The target is a group-specific protein from Bacillales.

Target sequence: MRFYIASSFRNMEHVHYTAAQLVLRGHTHTYDWTRHGKATTHAELAAIGEAEMEGVIRSDVFIMMMPAGKGSHIELGIALGTGKEVWIYSESEHVYEPEQSSTFYHLPEVKRFVGTIENLIESVSKYERVKIK

Starting minibinder sequence: GYSEEEKKELQEKLEAAVDEAIEVLENSDDPDDADKIEEQIDLLEWMKEALKRGGLDALMVYFSFERLAVLAEVIEELIEKRRRQ

Co-folded model of the target and the binder:
């Protein structure tokens, strides 16, 4: 399957590890935003935004790894609006408490995954096999 | 937690696995898998260059020791799967 991972910069190790695992298992990373240098011009910002948006649109599976920032939530909106398979990963249920949560996390098409990254990788790979069938 | 011996063993294991995986994938002639093979080679070559530049420490900027150990095993599984084809 083709995947896109959205997350915050403080979560970069989790993003790197998840992406590496999926690529080595034969999945395709549509766009790796973690390899960008700092944009210093409006043209550079626009090019990055186009690549990120296209990366989400080309994906089969959108994975938001919590904690995630404001930019990640924009990408969540693109994924939901374009009918992607949406997974939200967290280490705990705390992100789904009503006072902490977004209404968009609770849409029926969103898969809310709580656990380890290894369990996430296994679950995403298993789901992709069922969907292909 | 890791010892210096464990760190050295992992670096040697990972270097060998990365080199072998690149060779196996470059010799693959499966056109249905060409895009995923290219991406796998790109990742492995990036790891190889990091290991040349600064050993295991260069990769430990991006991955914990424990996760590098898991990645080494995943790379070895990839090698085995490709050699059965």
């Amino acid at each position: 399957m083709r995947f896109y991972i959205a997350s915050s910069f403080r979560n970069m190790e989790h993003v790197h590890y998840t992406a590496a695992q999926l690529v080595l298992r034969g999945h395709t990373h549509t766009y790796d935003w973690t390899r960008h240098g700092k944009a210093t011009t409006h043209a550079e910002l626009a090019a990055i935004g186009e690549a990120e948006m296209e990366g989400v649109i080309r994906s089969d599976v959108f994975i938001m790894m919590m904690p995630a920032g404001k930019g990640s939530h924009i990408e969540l909106g693109i994924a939901l609006g374009t009918g992607k398979e949406v997974w939200i990963y967290s280490e705990s249920e705390h992100v789904y408490e009503p006072e902490q949560s977004s209404t968009f996390y609770h849409l029926p098409e969103v898969k809310r995954f709580v656990g380890t990254i290894e369990n996430l990788i296994e679950s995403v790979s298993k789901y992709e096999r069922v969907k292909i069938k | 937690g890791y010892s210096e011996e464990e760190k050295k063993e992992l670096q040697e294991k990972l270097e060998a696995a990365v080199d072998e995986a690149i060779e196996v994938l470059e010799n693959s002639d499966d056109p249905d898998d060409a895009d995923k093979i290219e991406e796998q080679i790109d990742l492995l070559e990036w790891m190889k260059e990091a290991l040349k530049r600064g050993g295991l420490d260069a990769l430990m900027v991006y991955f914990s020791f424990e996760r590098l150990a898991v990645l080494a095993e995943v790379i070895e599984e990839l090698i085995e799967k490709r050699r059965r084809q």

All structures and outcomes here are computed, with each comparison decided by a score for the predicted interface and none by experiment.

The first trial applies Y62S+R67L+V74N to the starting design. Binder Y62 rests against target H16, R67 forms a salt bridge with target E13 and touches Y17, and V74 contacts target L24. The variant is far inferior by the score, so the start remains the running best. N74 hydrogen-bonds to target Q21, but L67 cannot form the salt bridge, and binder V74 and L44 no longer cover target L24. The new polar contacts probably fail to offset these losses.

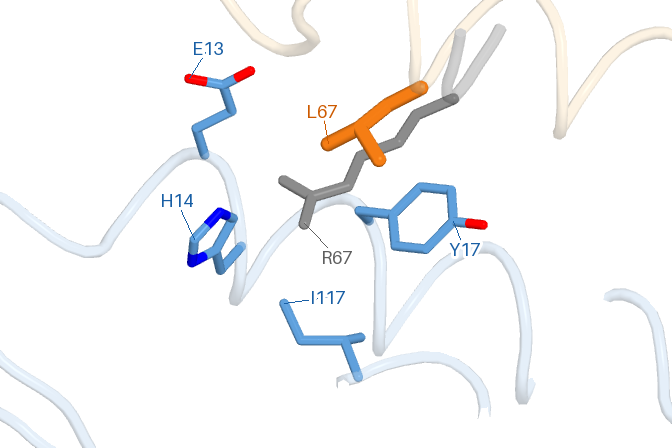
R67L near target E13 and Y17, with the old side chain gray, the new one orange and target residues blue. The close-ups each come from a single predicted structure, whose polar contacts are dashed; some don't hold up in repeat predictions, and the text doesn't count them.

Trial 2 tests D33K+E39Q+Y62Q. Binder D33 lies in a loop without steady target contact, E39 touches target V23, T28 and H29 and hydrogen-bonds to the H29 backbone, and Y62 meets target H16. By the score the result is superior, and it becomes the running best. Q39 keeps the backbone bond, Q62 hydrogen-bonds to target H16, and binder L78 reaches target L24, while K33 makes no steady contact. The added contacts or the removal of negative charge may help, but no single change can be credited.

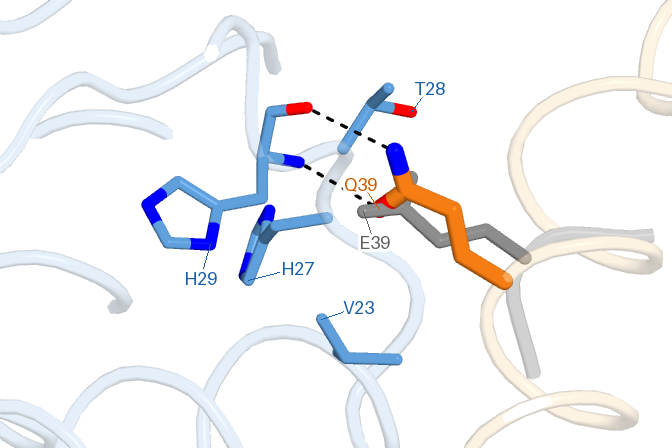
E39Q beside target V23, T28 and H29.

Trial 3 makes L43K+I75L. Binder L43, in helix 2, lies against target A20, V23 and L24, and I75, in helix 4, also meets L24. This pair is far inferior. No reliable binding pose is predicted, plausibly because lysine brings a charge into a nonpolar patch, although the altered branching at 75 may contribute.

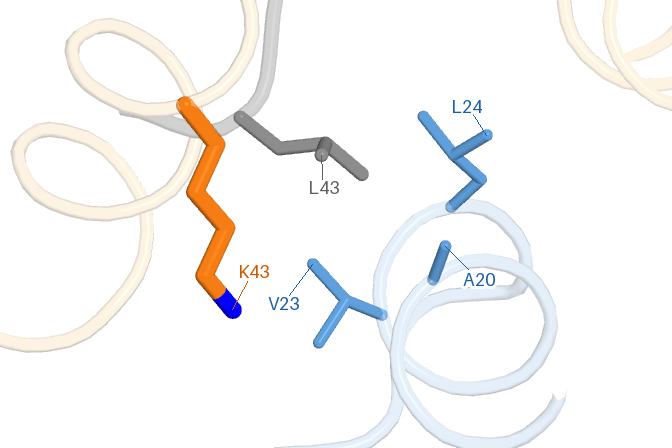
L43K overlaid on the earlier design's pose, with target A20, V23 and L24.

In trial 4, R67Q+L71K+L78Q alters three helix 4 residues. In the running best, R67 touches target Y17, L71 spans target Y17, A20 and Q21, and L78 touches target L24. The score falls far below the running best. The placement of the binder becomes uncertain, probably because polar side chains replace two leucines that cover nonpolar target surface.

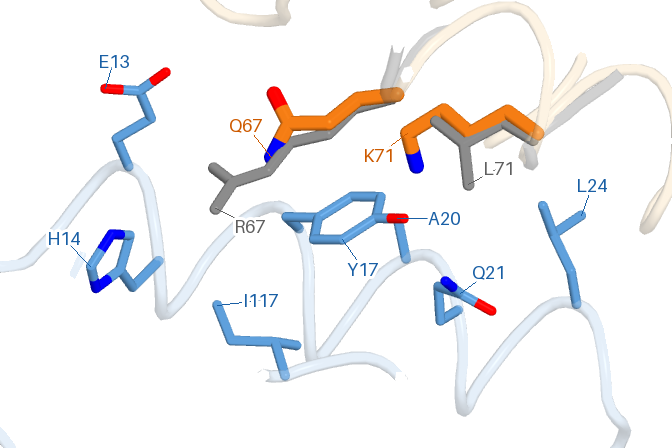
L71K+R67Q overlaid on the earlier design's pose, near target E13, Y17, A20 and Q21.

Trial 5 introduces S64E+V74G. Binder S64, in a loop, now has no steady contact, while V74 touches target L24 and R25. The variant is inferior by the score. E64 contacts target E13 and hydrogen-bonds to it through the backbone, but G74 makes no steady contact, and binder L44 and L78 leave target L24. Thinner cover of that leucine, glycine's poor helix propensity and the two neighboring glutamates are all possible causes.

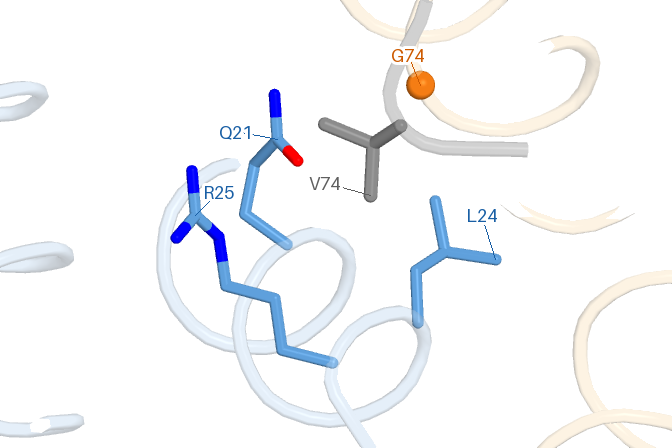
V74G opposite target Q21, L24 and R25.

Trial 6 combines Q39L+L43F+V74I. Binder Q39 touches target T28 and bonds to the H29 backbone, L43 covers target A20, V23 and L24, and V74 meets target L24 and R25. The score marks this combination as inferior. I74 additionally reaches target Q21, but F43 loses target V23, and L39 retains only target T28. Leucine's side chain cannot hydrogen-bond, so the missing link to H29 is a likely cost.

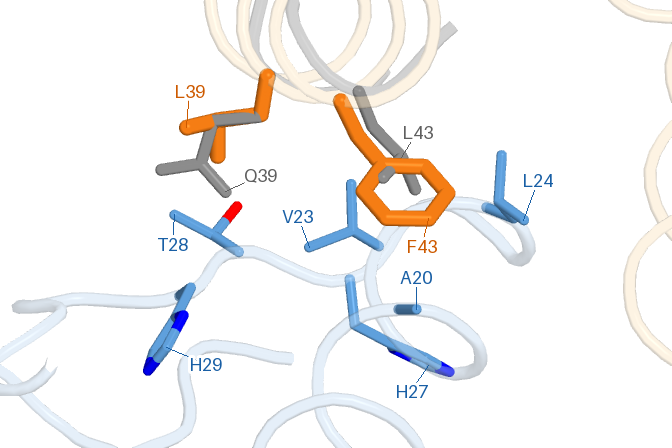
Q39L+L43F with target A20, V23, L24, T28 and H29.

Trial 7 is R67F+L71F, at binder residues that both touch target Y17, with L71 also contacting A20 and Q21. It proves far inferior. Both rings meet Y17 and F71 extends to target L24, yet binder F63 loses target A20 and L78 loses L24. The added bulk seems to displace neighboring side chains.

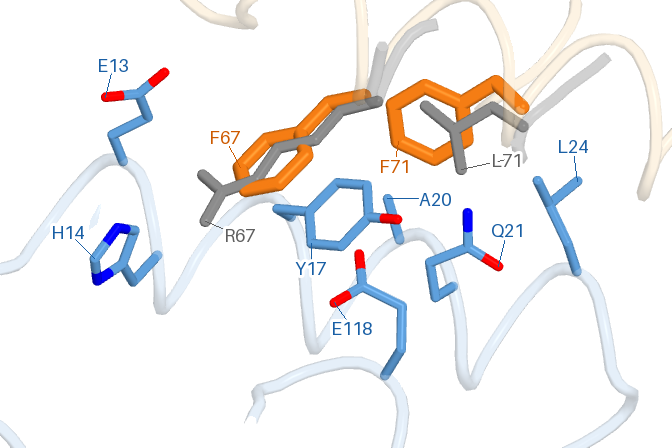
L71F+R67F near target Y17, A20, Q21 and L24.

Trial 8 brings K36R+L43Y. Binder K36 lies against target G26, and L43 against target A20, V23 and L24. The outcome is inferior by the score. R36 only grazes target G26 and T28, and Y43 keeps just A20, which suggests that the large, polar-tipped ring fits this patch less well than leucine.

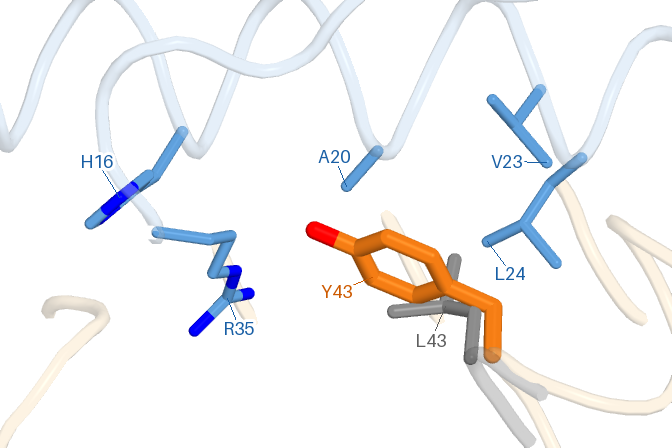
L43Y beside target A20, V23 and L24.

Trial 9 tests D35E+R67H. Binder D35 only brushes R2 on a target strand, and R67 touches target Y17. The variant is superior by the score and is carried forward as the running best. E35, one methylene longer, forms a salt bridge with target R2 and contacts T28. H67 keeps target Y17 and hydrogen-bonds to E13, while binder S64 regains a backbone bond to E13 and V70 meets Y17. Better polar pairing at both ends of the interface probably explains the gain, though the two changes are not tested apart.

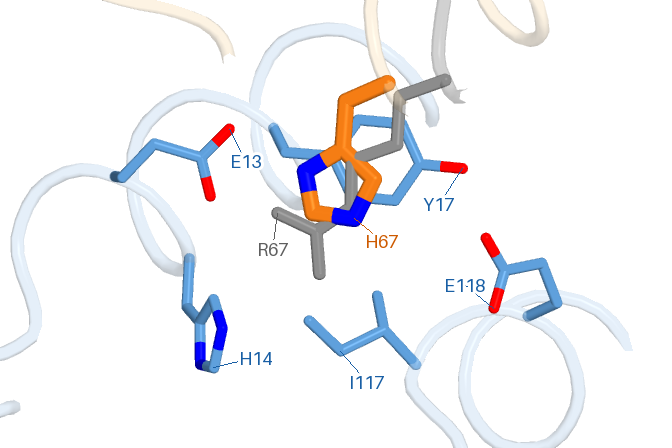
R67H near target E13, H14 and Y17.

Trial 10 applies L43F+L71M+L78Y. Binder L43 now contacts target A20 and L24, L71 contacts target Y17, A20 and Q21, and L78 contacts target L24. By the score, the variant is far inferior. It has no dependable predicted pose. All three replacements are largely hydrophobic, so side-chain shape appears to matter here as well as polarity.

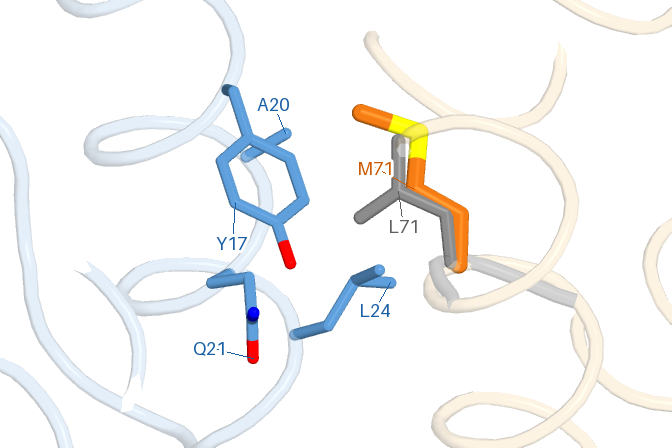
L71M overlaid on the earlier design's pose, with target Y17, A20, Q21 and L24.

In trial 11, L44D+Q62Y replaces the binder leucine next to target L24 and the glutamine resting on target H16. The result is far inferior, and the prediction settles on no clear pose. The starting design binds in the model with Y62, so suspicion falls mainly on D44, which would put a carboxylate against a nonpolar side chain.

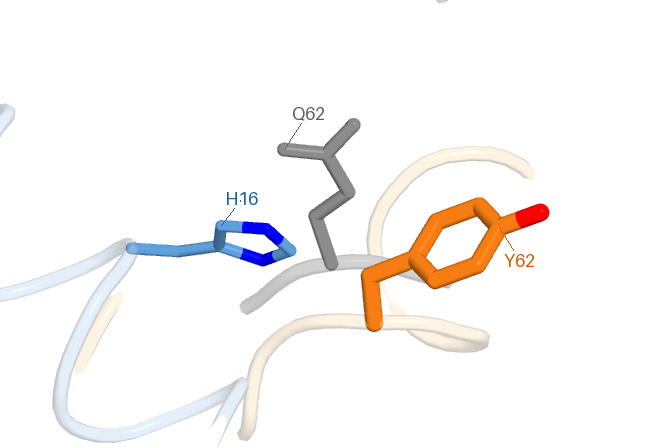
Q62Y overlaid on the earlier design's pose, beside target H16.

Trial 12 makes G1S+K36A. Binder G1 has no steady target contact, and K36 touches target G26. The score is essentially unchanged, and the running best stays. A36 still touches G26, suggesting that this contact does not need a long, charged side chain. The salt bridge from binder E35 to target R2 disappears without evident cost, so it may not be essential.

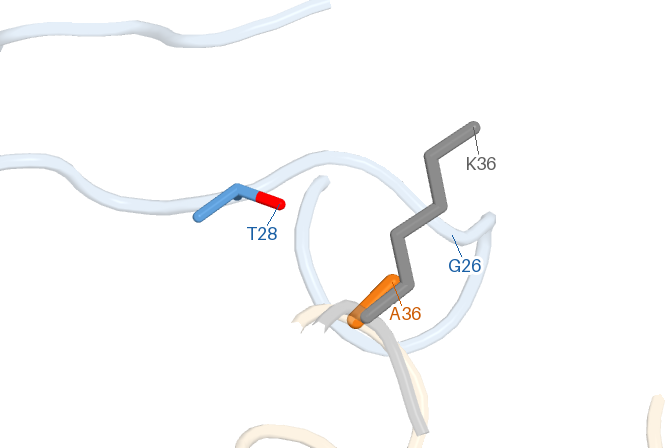
K36A near target G26 and T28.

Trial 13 introduces Q40R+F63L+L71H. Binder Q40 hydrogen-bonds to the backbone of target V23 and L24, F63 covers target H16, Y17 and A20, and L71 meets target Y17, A20 and Q21. The score places the variant far below the running best. R40 touches V23 without the backbone bonds. H71 hydrogen-bonds to Q21, but both it and L63 lose A20, and binder L44 and L78 lose L24. One new hydrogen bond apparently cannot repay this much lost contact.

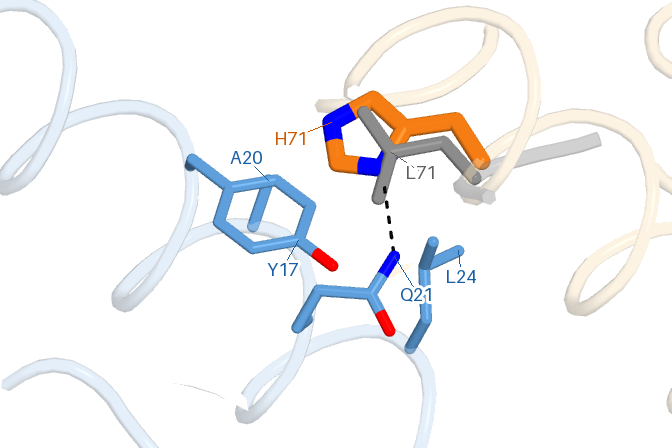
L71H with target Y17, A20, Q21 and L24.

Trial 14 is Q40E+F63H, again at the binder glutamine bonded to the target V23 and L24 backbone and the ring over target H16, Y17 and A20. This variant is far inferior by the score. Its pose cannot be predicted with confidence. Glutamate cannot donate hydrogen bonds to backbone carbonyls as glutamine can, and histidine is smaller and more polar than phenylalanine, so either change could be responsible.

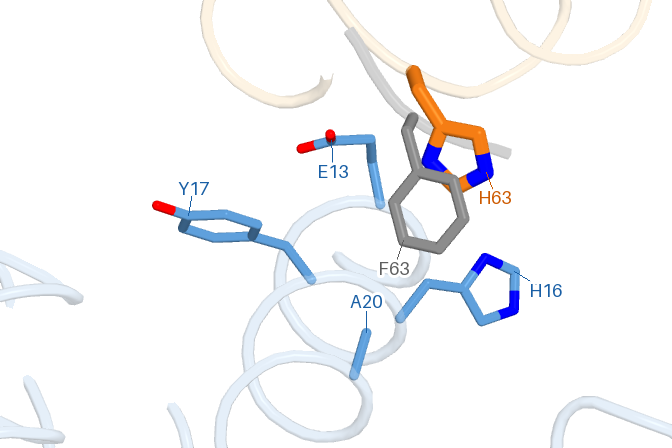
F63H overlaid on the earlier design's pose, near target H16, Y17 and A20.

Trial 15 tests Q39Y+Q40W. Binder Q39 bonds to the backbone of target H29, and Q40 to that of target V23 and L24. A far inferior score follows, with no trustworthy pose. The large rings probably remove these bonds and crowd the spot where the target helix ends in a loop.

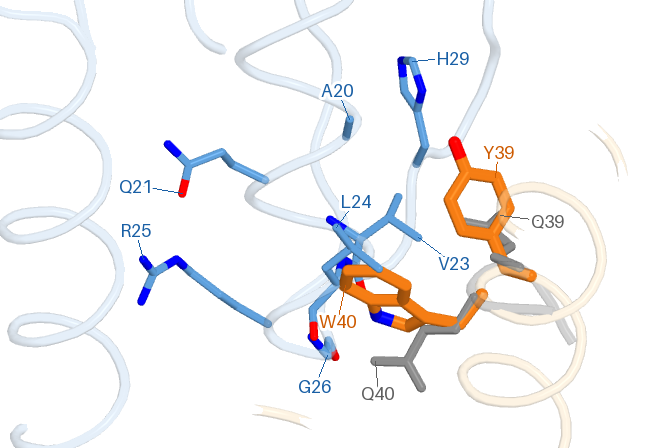
Q39Y+Q40W overlaid on the earlier design's pose, near target V23, L24, G26 and H29.

Trial 16 combines Q39Y+V70Y+L71F. Binder Q39 contacts target T28 and H29, V70 touches target Y17, and L71 touches target Y17, A20 and Q21. The combination is far inferior. Y70 reaches target Q21 and E118 and hydrogen-bonds to R25, and F71 adds target L24. However, Y39 loses the bond to target H29, binder Q40 loses its bond to target V23, and E35 parts from target R2 and T28. The loosening of helix 2 likely outweighs the new contacts.

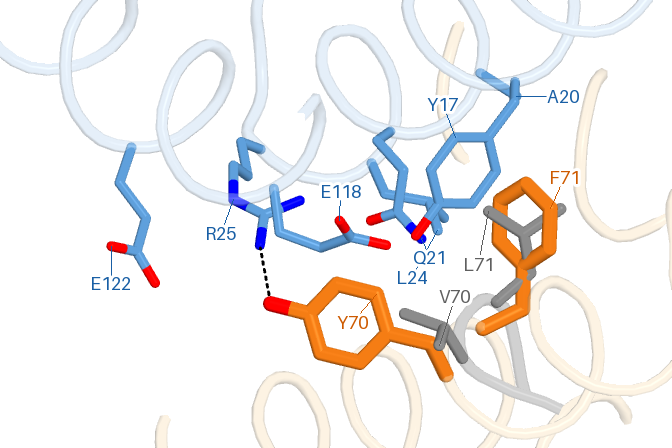
L71F+V70Y near target Y17, Q21, L24, R25 and E118.

Trial 17 applies L71W+V74Y, where binder L71 spans target Y17, A20 and Q21 and V74 meets target L24. By the score it is far inferior. W71 keeps the same partners, but Y74 shifts to target R25. Binder Q62, F63 and S64 lose their contacts with target H16, A20 and E13, respectively, as though the rings prop that loop region away from the target.

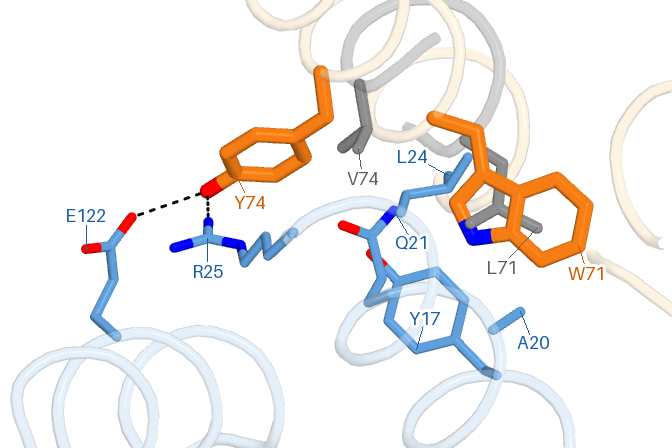
L71W+V74Y with target Y17, A20, Q21, L24 and R25.

The overall best is the design from trial 9, carrying D33K+D35E+E39Q+Y62Q+R67H. It is far superior to the start by the score, and its interface is predicted with confidence.

Final sequence: GYSEEEKKELQEKLEAAVDEAIEVLENSDDPDKAEKIEQQIDLLEWMKEALKRGGLDALMVQFSFEHLAVLAEVIEELIEKRRRQ

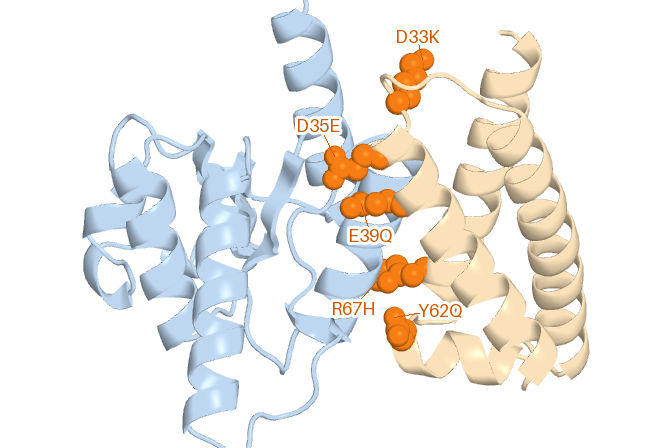
The final complex, with the target pale blue, the binder pale orange and side chains that differ from the start as orange spheres.

The predictions favor a binder that covers the target helix at Y17, A20 and L24 with closely fitting nonpolar side chains: leucine at binder positions 43, 44, 71 and 78, valine at 70 and 74, isoleucine at 75 and phenylalanine at 63. Around this core they favor polar partners: binder Q39 and Q40 for the target backbone at H29, V23 and L24, binder H67 and the S64 backbone for target E13, and binder Q62 against target H16. Binder E35 can pair with target R2, though that bridge seems dispensable, and position 36 tolerates alanine. Because every trial bundles changes, these preferences are inferences. The predictions argue against charges or polar groups in the nonpolar core, larger rings at binder positions 43, 71 and 74, and replacements that give up the hydrogen bonds of the two glutamines at 39 and 40.